Researcher: The target is an Actinomycetes RNA polymerase sigma-70 factor of the sigma-E family: MTEFDTFARRELDGLLRYATVLTGDPDLARDLVQDVMVKAFRRWSLVSAADNQRAYVRTMVTRAFLSWRRSWAVRHVVLPFDELPEGPPTGDHAGAIAERDDALQRLRGLPRRQRSVLVLRYFERLTDNEIAEVLGCSPVTVRGYASRALATLRADPHPDFAVTSSIKEHS

The starting design is a 65-residue minibinder: MILTLREAFRRASEILRRRGPSLSPREFEFYFGALLQAYAYMLDGEDVDFDLEEYRRRFERRRAR

Folding the sequences together gives this model.
């Protein structure tokens, strides 16, 4: 078994979970992770030399997510998410809890950079300097993204208009 | 204080749902961060508890920078 195979077996499930929180979309998460794992295989000498292999690959996923609209804008509109492989793995209670939790669903409404900052800060526990390196910006900008994201989340106690509309429609 | 991951998640979620708008920005960040971190550990299948005091220290240290 190759060194990469050992790494992939160890890290794949966590990477998928990370990407699902990051994207808010299990199908997109699988696509990003697949792309990143192919790249990690091709560039294994770089990945294996990193001080923290997990963080390196999760950074690759985050950067792929941040560039997703630009590289996908025209073509991926033609490939809707329902054409992706079968839906997310089911039977995971943690995953089901997250889908129903109101606060986590509000995360999906944030601009991608703001969402990425919160996920990197609390899910990956990165410092602002580390987050700045991932995003290609300054730590001051990172703190600005975080501040705006948290303000938005705090101000919106009722994030899901579709749920609210359904309730109002039928009494 | 040491909480199970599920209990940490549920407490943070409840506080955010019930008191979100009335929480100060610092309090809101504290509980939202705890929610997300507990969720991350649960998704990774970690058999660890949530150490509230350690989380608080990291939260305070980040603000000090």

Where do they meet?

Modeller: The binder's second helix lays Phe28, Phe32 and Leu36 against a hydrophobic surface that includes target Leu107, Tyr122, Phe123, Leu150 and Leu153. Its first helix sits by target Asp101, and its third reaches target Arg125 and Asp128. All structures and outcomes here are computed, not measured in an experiment.

Researcher: With that as the working design, what does F28L do?

Modeller: Predicted affinity decreases sharply. Binder Phe28 rests against target Leu150, Leu153 and Arg154, and with leucine the binder cannot be placed reliably. The smaller side chain probably covers too little of this patch.

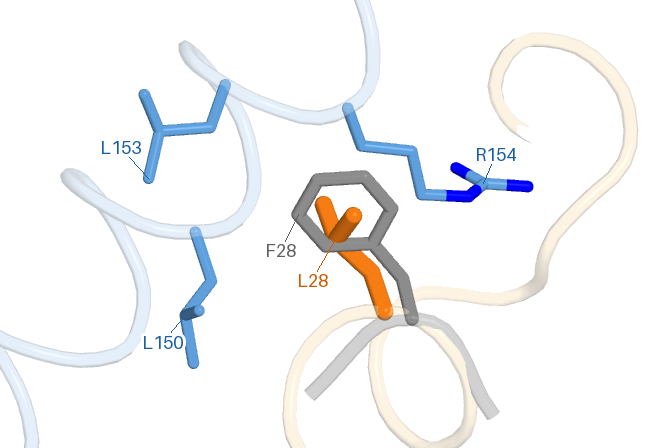
F28L is overlaid on the earlier pose, with the old side chain gray, the new one orange, and target Leu150, Leu153 and Arg154 blue. The close-ups each come from a single predicted structure, whose polar contacts are dashed; the text goes by what most predictions agree on, which may be fewer bonds.

Researcher: What about R6K with L43R?

Modeller: Predicted affinity decreases. Binder Arg6 only grazes target His93, and lysine finds no lasting partner. At binder position 43, arginine still meets target Arg17 but gives up leucine's packing with target Ala94 and Phe123, and the binder shifts. Lost hydrophobic contact may be responsible, though neither edit is isolated.

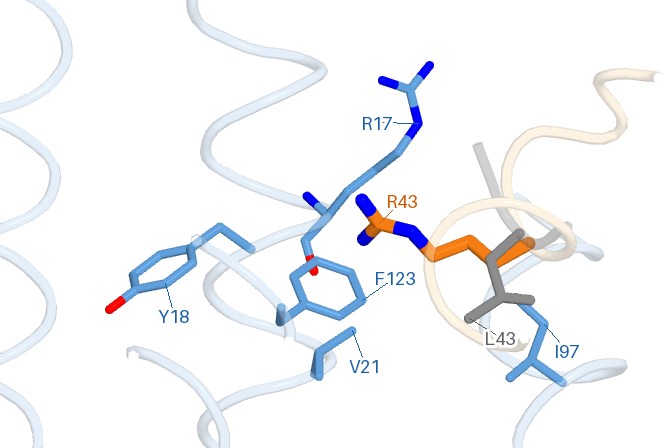
L43R is shown near target Arg17, Val21 and Phe123, with the old binder overlaid on the new pose.

Researcher: And G33I with R62Q?

Modeller: This candidate's predicted affinity decreases greatly, and its placement is uncertain. Binder Gly33 lies beside target Tyr122, where isoleucine may not fit. Glutamine also cannot reproduce the salt bridge from binder Arg62, in the third helix, to target Asp128. Either edit could be the cause.

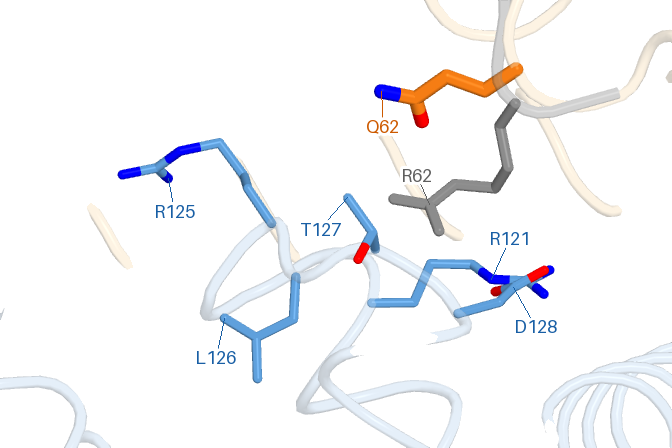
R62Q is overlaid on the earlier pose near target Arg121, Leu126 and Asp128.

Researcher: How does F9Y fare, in the first helix?

Modeller: Predicted affinity increases, making this the working design. Binder Phe9 lies against target Ile97, Asp101 and Leu104, whereas tyrosine hydrogen-bonds to the backbone of target Asp102 and Ala103. The pose adjusts, with binder Ser13 bonding to target Asp102 and binder Phe32 reaching target Arg106 and Leu118. The added hydroxyl plausibly anchors the helix.

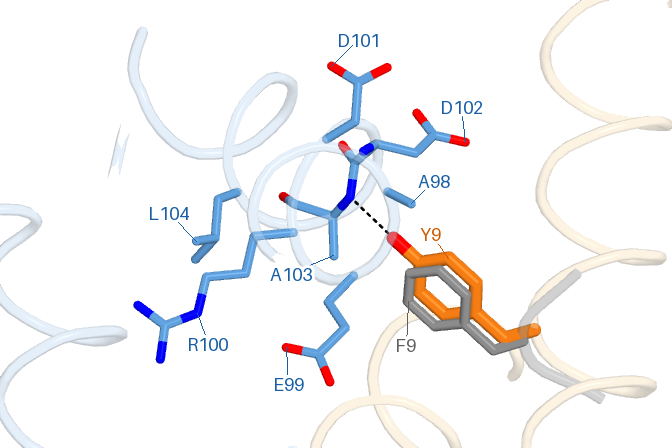
F9Y is shown with target Asp101, Asp102, Ala103 and Leu104.

Researcher: What comes of E29Y with F32D?

Modeller: A large decrease in predicted affinity, with no dependable pose. Binder Glu29 forms a salt bridge with target Arg121 and a hydrogen bond with target Tyr122, while binder Phe32 nestles among target leucines. The pair removes a matched charge and puts another in oily surroundings, both probably costly.

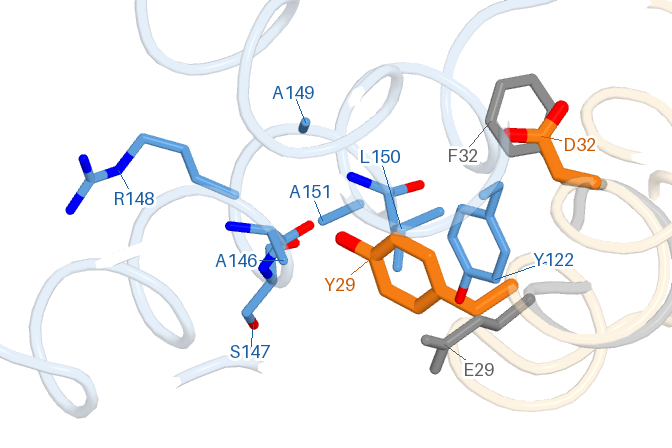
F32D and E29Y are overlaid on the earlier pose near target Tyr122 and Leu150.

Researcher: And F32Y with A40L?

Modeller: Predicted affinity decreases. Binder Tyr32 keeps target Leu153 but loses phenylalanine's contacts with target Arg106, Leu107 and Leu118. Binder Leu40 retains target Phe123 and adds Val21, yet the pose moves and binder Tyr9 and Ser13 lose their hydrogen bonds. A hydroxyl may suit position 32 poorly, or the larger residue at 40 may displace the helix.

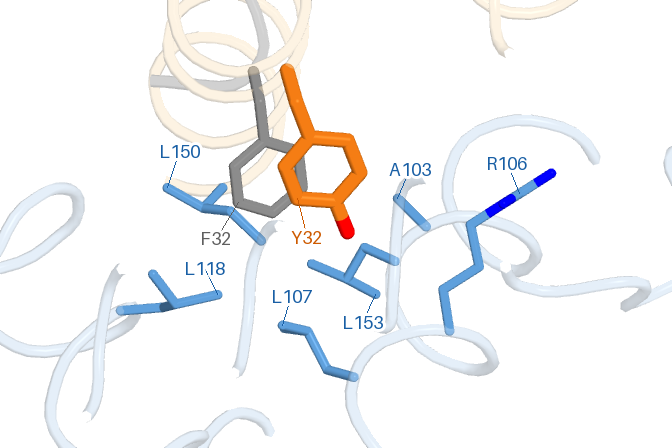
F32Y is shown among target Arg106, Leu107, Leu118 and Leu153.

Researcher: What happens with F32R and R62Q?

Modeller: Predicted affinity decreases steeply, and no trustworthy arrangement emerges. Arginine would bring charge to the target leucines around binder Phe32, while glutamine would forfeit the salt bridge to target Asp128. Their shares cannot be separated.

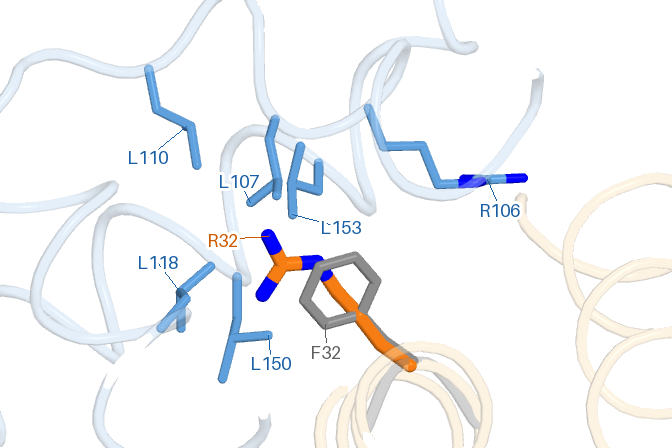
F32R is overlaid on the earlier pose near target Arg106, Leu107, Leu118 and Leu153.

Researcher: What does G20W do?

Modeller: It decreases predicted affinity. Binder Gly20, in the first helix, hardly reaches target Arg154. Tryptophan packs against target Arg106 and Arg154 and bonds to the latter's backbone, but the binder shifts and its Tyr9 and Ser13 hydrogen bonds disappear. The new contacts apparently do not repay that loss.

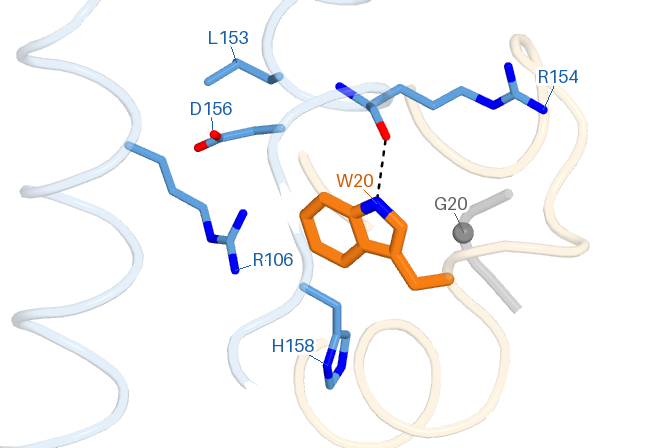
G20W is shown beside target Arg106 and Arg154.

Researcher: How about F28Y with F59L?

Modeller: Predicted affinity increases, and both edits enter the working design. Binder Tyr28 keeps a ring against target Leu153 and Arg154, and while it leaves target Leu150, it adds hydrogen bonds to target Arg106 and the Leu153 backbone. Binder position 59 only brushes target Tyr122 before and after. Tyrosine is therefore the likelier contributor, though that is not isolated.

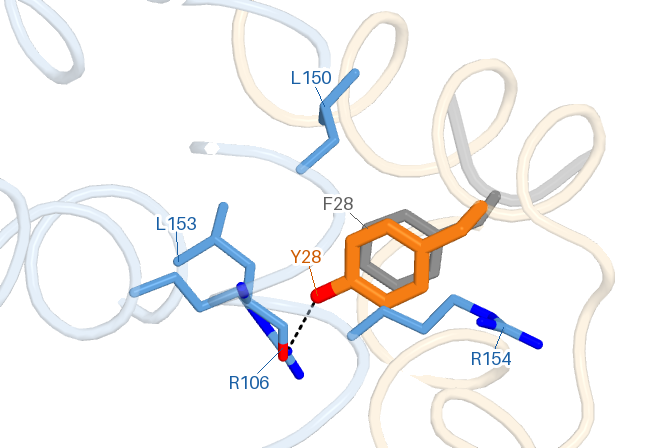
F28Y is shown with target Arg106, Leu150, Leu153 and Arg154.

Researcher: And R17E with D44P?

Modeller: Here predicted affinity decreases sharply, leaving no reliable pose. Binder Arg17 has little contact with target Arg106, but binder Asp44 forms a salt bridge with target Arg54. Proline removes that charge and, lacking a backbone amide hydrogen, may disturb the second helix. The charge reversal could contribute too.

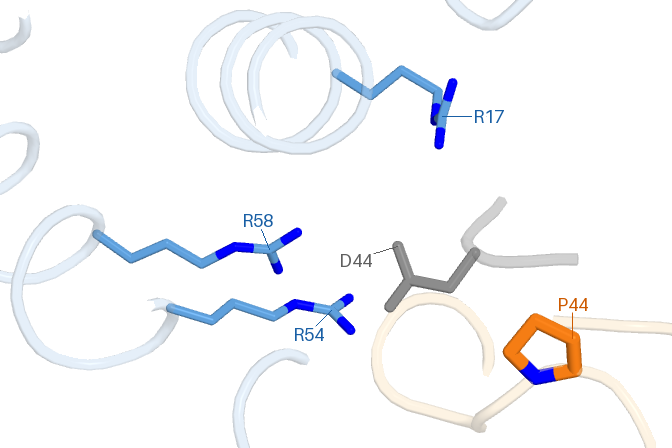
D44P is overlaid on the earlier pose near target Arg17, Arg54 and Arg58.

Researcher: What follows from P25A with M42V?

Modeller: An increase in predicted affinity, so both are carried forward. Alanine loosens binder Pro25's contact with target Arg154. Further along the second helix, Val42 packs against target Arg100, where methionine has no steady partner, and binder Tyr9 also engages that arginine. These gains may outweigh packing lost at target Tyr122, Phe123 and Arg125.

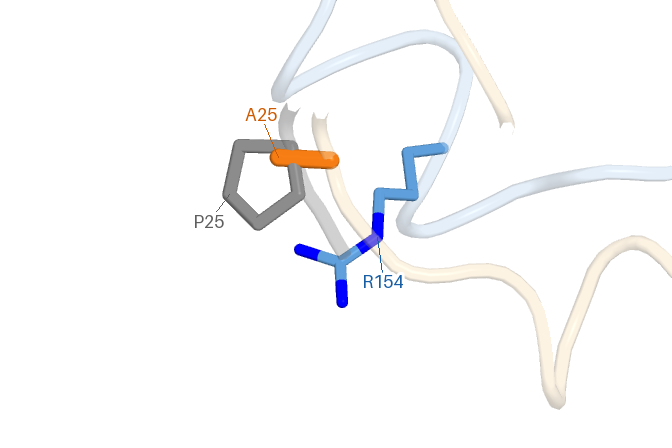
P25A is shown beside target Arg154.

Researcher: What about G20P with D44E?

Modeller: Predicted affinity decreases greatly. In the working design, binder Asp44 now pairs with target Arg17; the longer glutamate touches it but loses the salt bridge. Neither residue at binder position 20 holds a target contact, although proline could distort the first helix. The pose shifts, and binder Tyr9 loses its bonds to target Asp102 and Ala103.

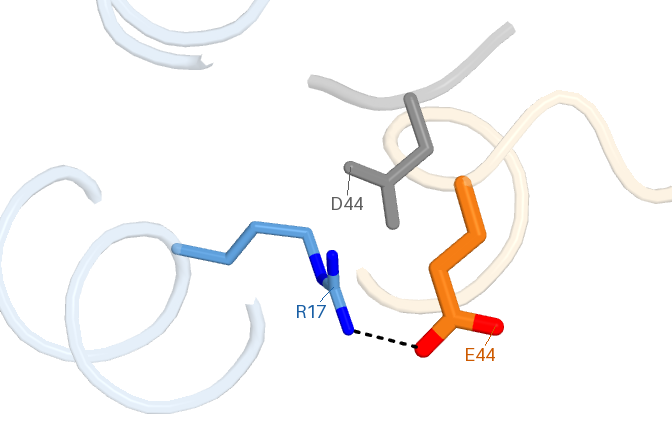
D44E is shown beside target Arg17.

Researcher: And L43Y?

Modeller: Predicted affinity decreases for this candidate. Binder Leu43 touches target Arg17 and Phe123, whereas tyrosine keeps only the arginine. The earlier Arg43 candidate also loses target Phe123, suggesting that a compact nonpolar side chain fits best.

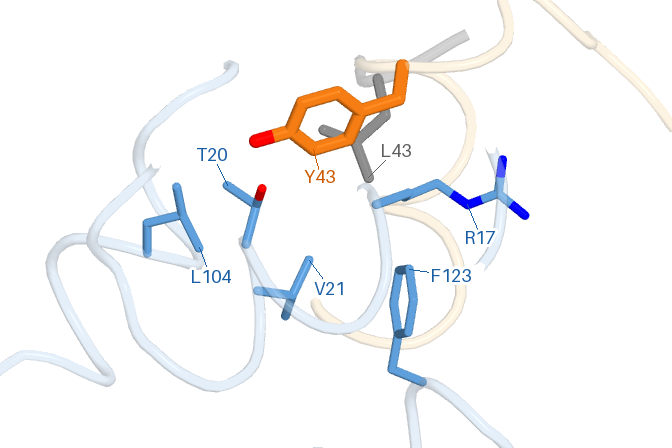
L43Y is shown with target Arg17, Val21 and Phe123.

Researcher: How do L36D and R58P fare?

Modeller: They bring a large decrease in predicted affinity, and the binder has no convincing placement. Binder Leu36 sits among target Leu107, Leu118, Tyr122 and Phe123, where burying aspartate would likely be costly. Replacing binder Arg58, which leans on target Arg125, with proline may also bend the third helix.

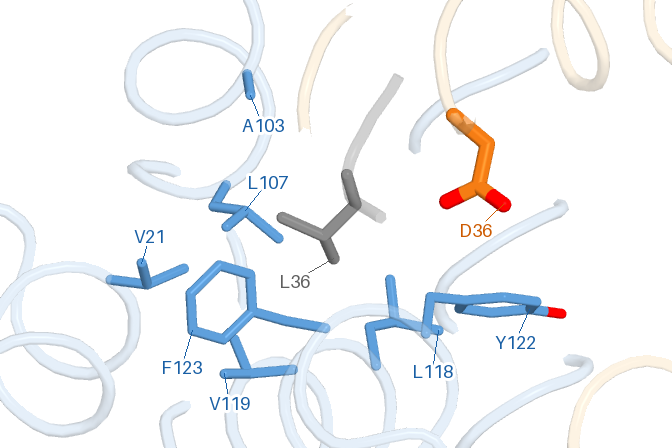
L36D is overlaid on the earlier pose among target Leu107, Leu118, Tyr122 and Phe123.

Researcher: What do T4S and L5A do?

Modeller: Predicted affinity is essentially unchanged, and the working design stays. Neither position, near the binder's amino terminus, holds a target contact before or after. Some contacts change elsewhere, including loss of binder Tyr28's bond to target Arg106, without an evident net effect.

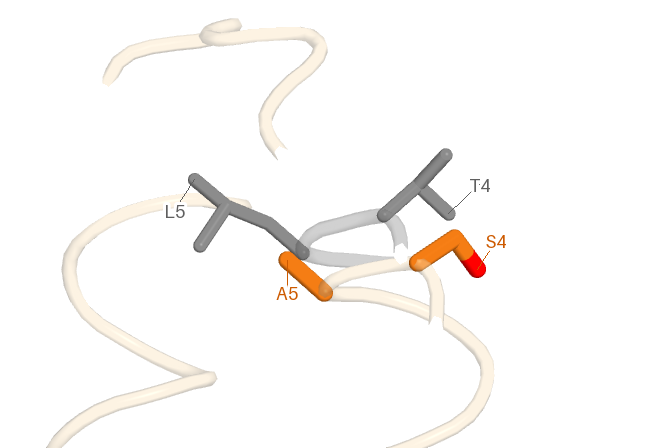
T4S and L5A are shown with no target residue close enough to draw.

Researcher: And E29K with L43Y?

Modeller: Predicted affinity decreases steeply, with no credible pose. L43Y alone costs less, which points to an added penalty from E29K. Lysine would replace binder Glu29's attraction to target Arg121 with likely repulsion.

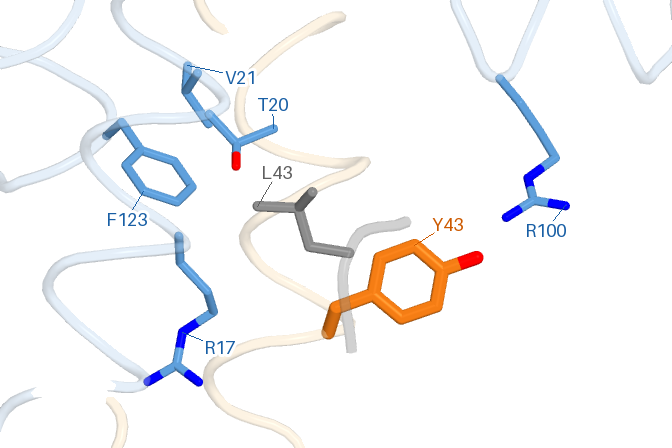
L43Y is overlaid on the earlier pose near target Arg17, Val21 and Phe123.

Researcher: What happens with S13A and V42I?

Modeller: There is a large decrease in predicted affinity. Alanine lacks the hydroxyl that links binder Ser13 to target Asp102. Binder Ile42 loses valine's packing with target Arg100 and only skims target Ala96 and Glu99. Binder Tyr9 also loses bonds to target Arg100 and Asp102, so these modest changes seem to unsettle a shared network.

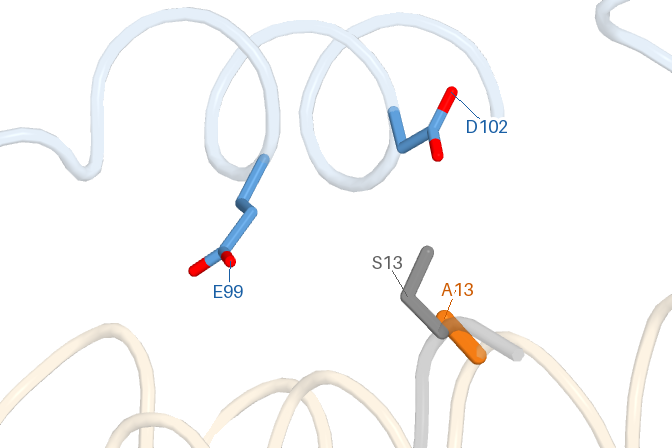
S13A is shown with target Glu99 and Asp102.

Researcher: What about T4S alone?

Modeller: Predicted affinity stays about level, and the edit is not kept. Neither threonine nor serine engages the target steadily, which fits a position outside the interface.

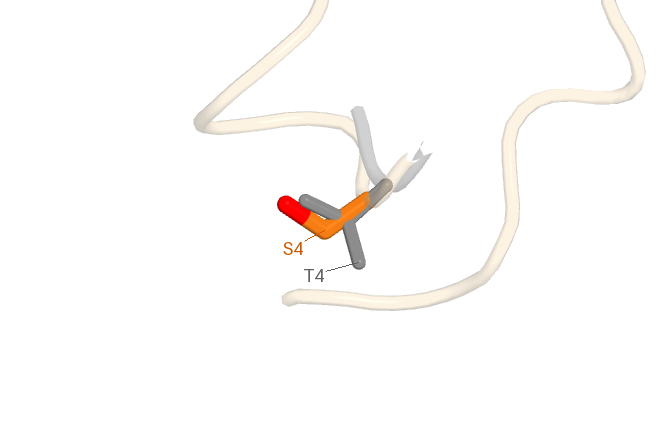
T4S is shown with no target residue near enough to draw.

Researcher: And P21M with L36W?

Modeller: Predicted affinity decreases sharply. Binder Met21 reaches target Arg154 and Ala155, which proline does not. Binder Trp36 adds target Val21, Ala103 and Leu104 but loses Leu118. Meanwhile, binder Tyr9 loses its bond to target Asp102, and binder Tyr28 and Phe32 lose their hold on target Arg106. Extra bulk may be displacing better interactions.

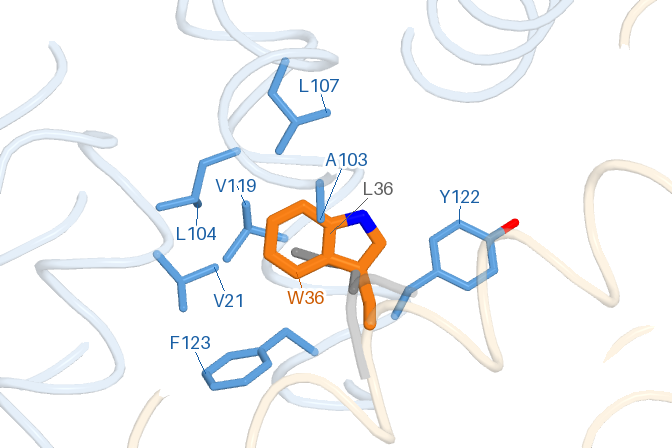
L36W is shown among target Val21, Leu104, Leu107, Tyr122 and Phe123.

Researcher: Which design is best overall?

Modeller: The one carrying F9Y, P25A, F28Y, M42V and F59L, with a confidently modelled interface and predicted affinity far above the start: MILTLREAYRRASEILRRRGPSLSAREYEFYFGALLQAYAYVLDGEDVDFDLEEYRRRLERRRAR

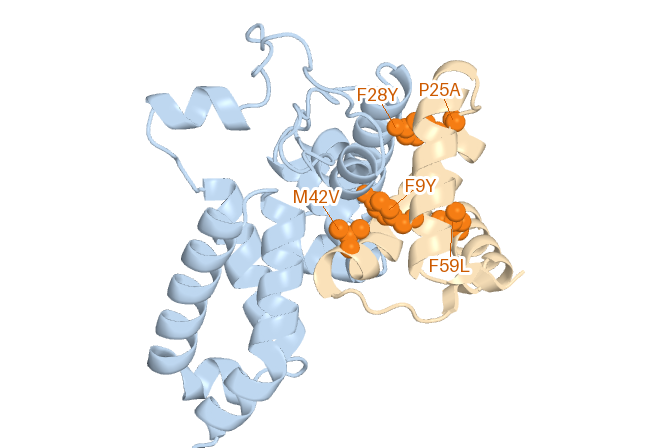
The final complex shows the target pale blue and the binder pale orange, with side chains that differ from the start as orange spheres.

Researcher: What does this target want from a binder?

Modeller: The predictions favor a hydrophobic centre, with binder Phe32 and Leu36 against the target's leucines and binder Leu43 against target Phe123. Beside it, they favor tyrosines that both pack and hydrogen-bond: binder Tyr9 along the target backbone from Glu99 to Ala103, and probably binder Tyr28 by target Arg106 and Leu153. Binder Ser13 and Val42 appear to support the Tyr9 site.

Around the edge, they favor complementary charges, with binder Glu29, Asp44 and Arg62 facing target Arg121, Arg17 and Asp128, respectively.

They disfavor charge in the centre, shrinking the ring at binder position 28, new prolines in helices, and added bulk that costs existing hydrogen bonds. Many of these preferences rest on paired edits, so the clearest evidence is for tyrosine at 9, an aromatic ring at 28 and leucine at 43.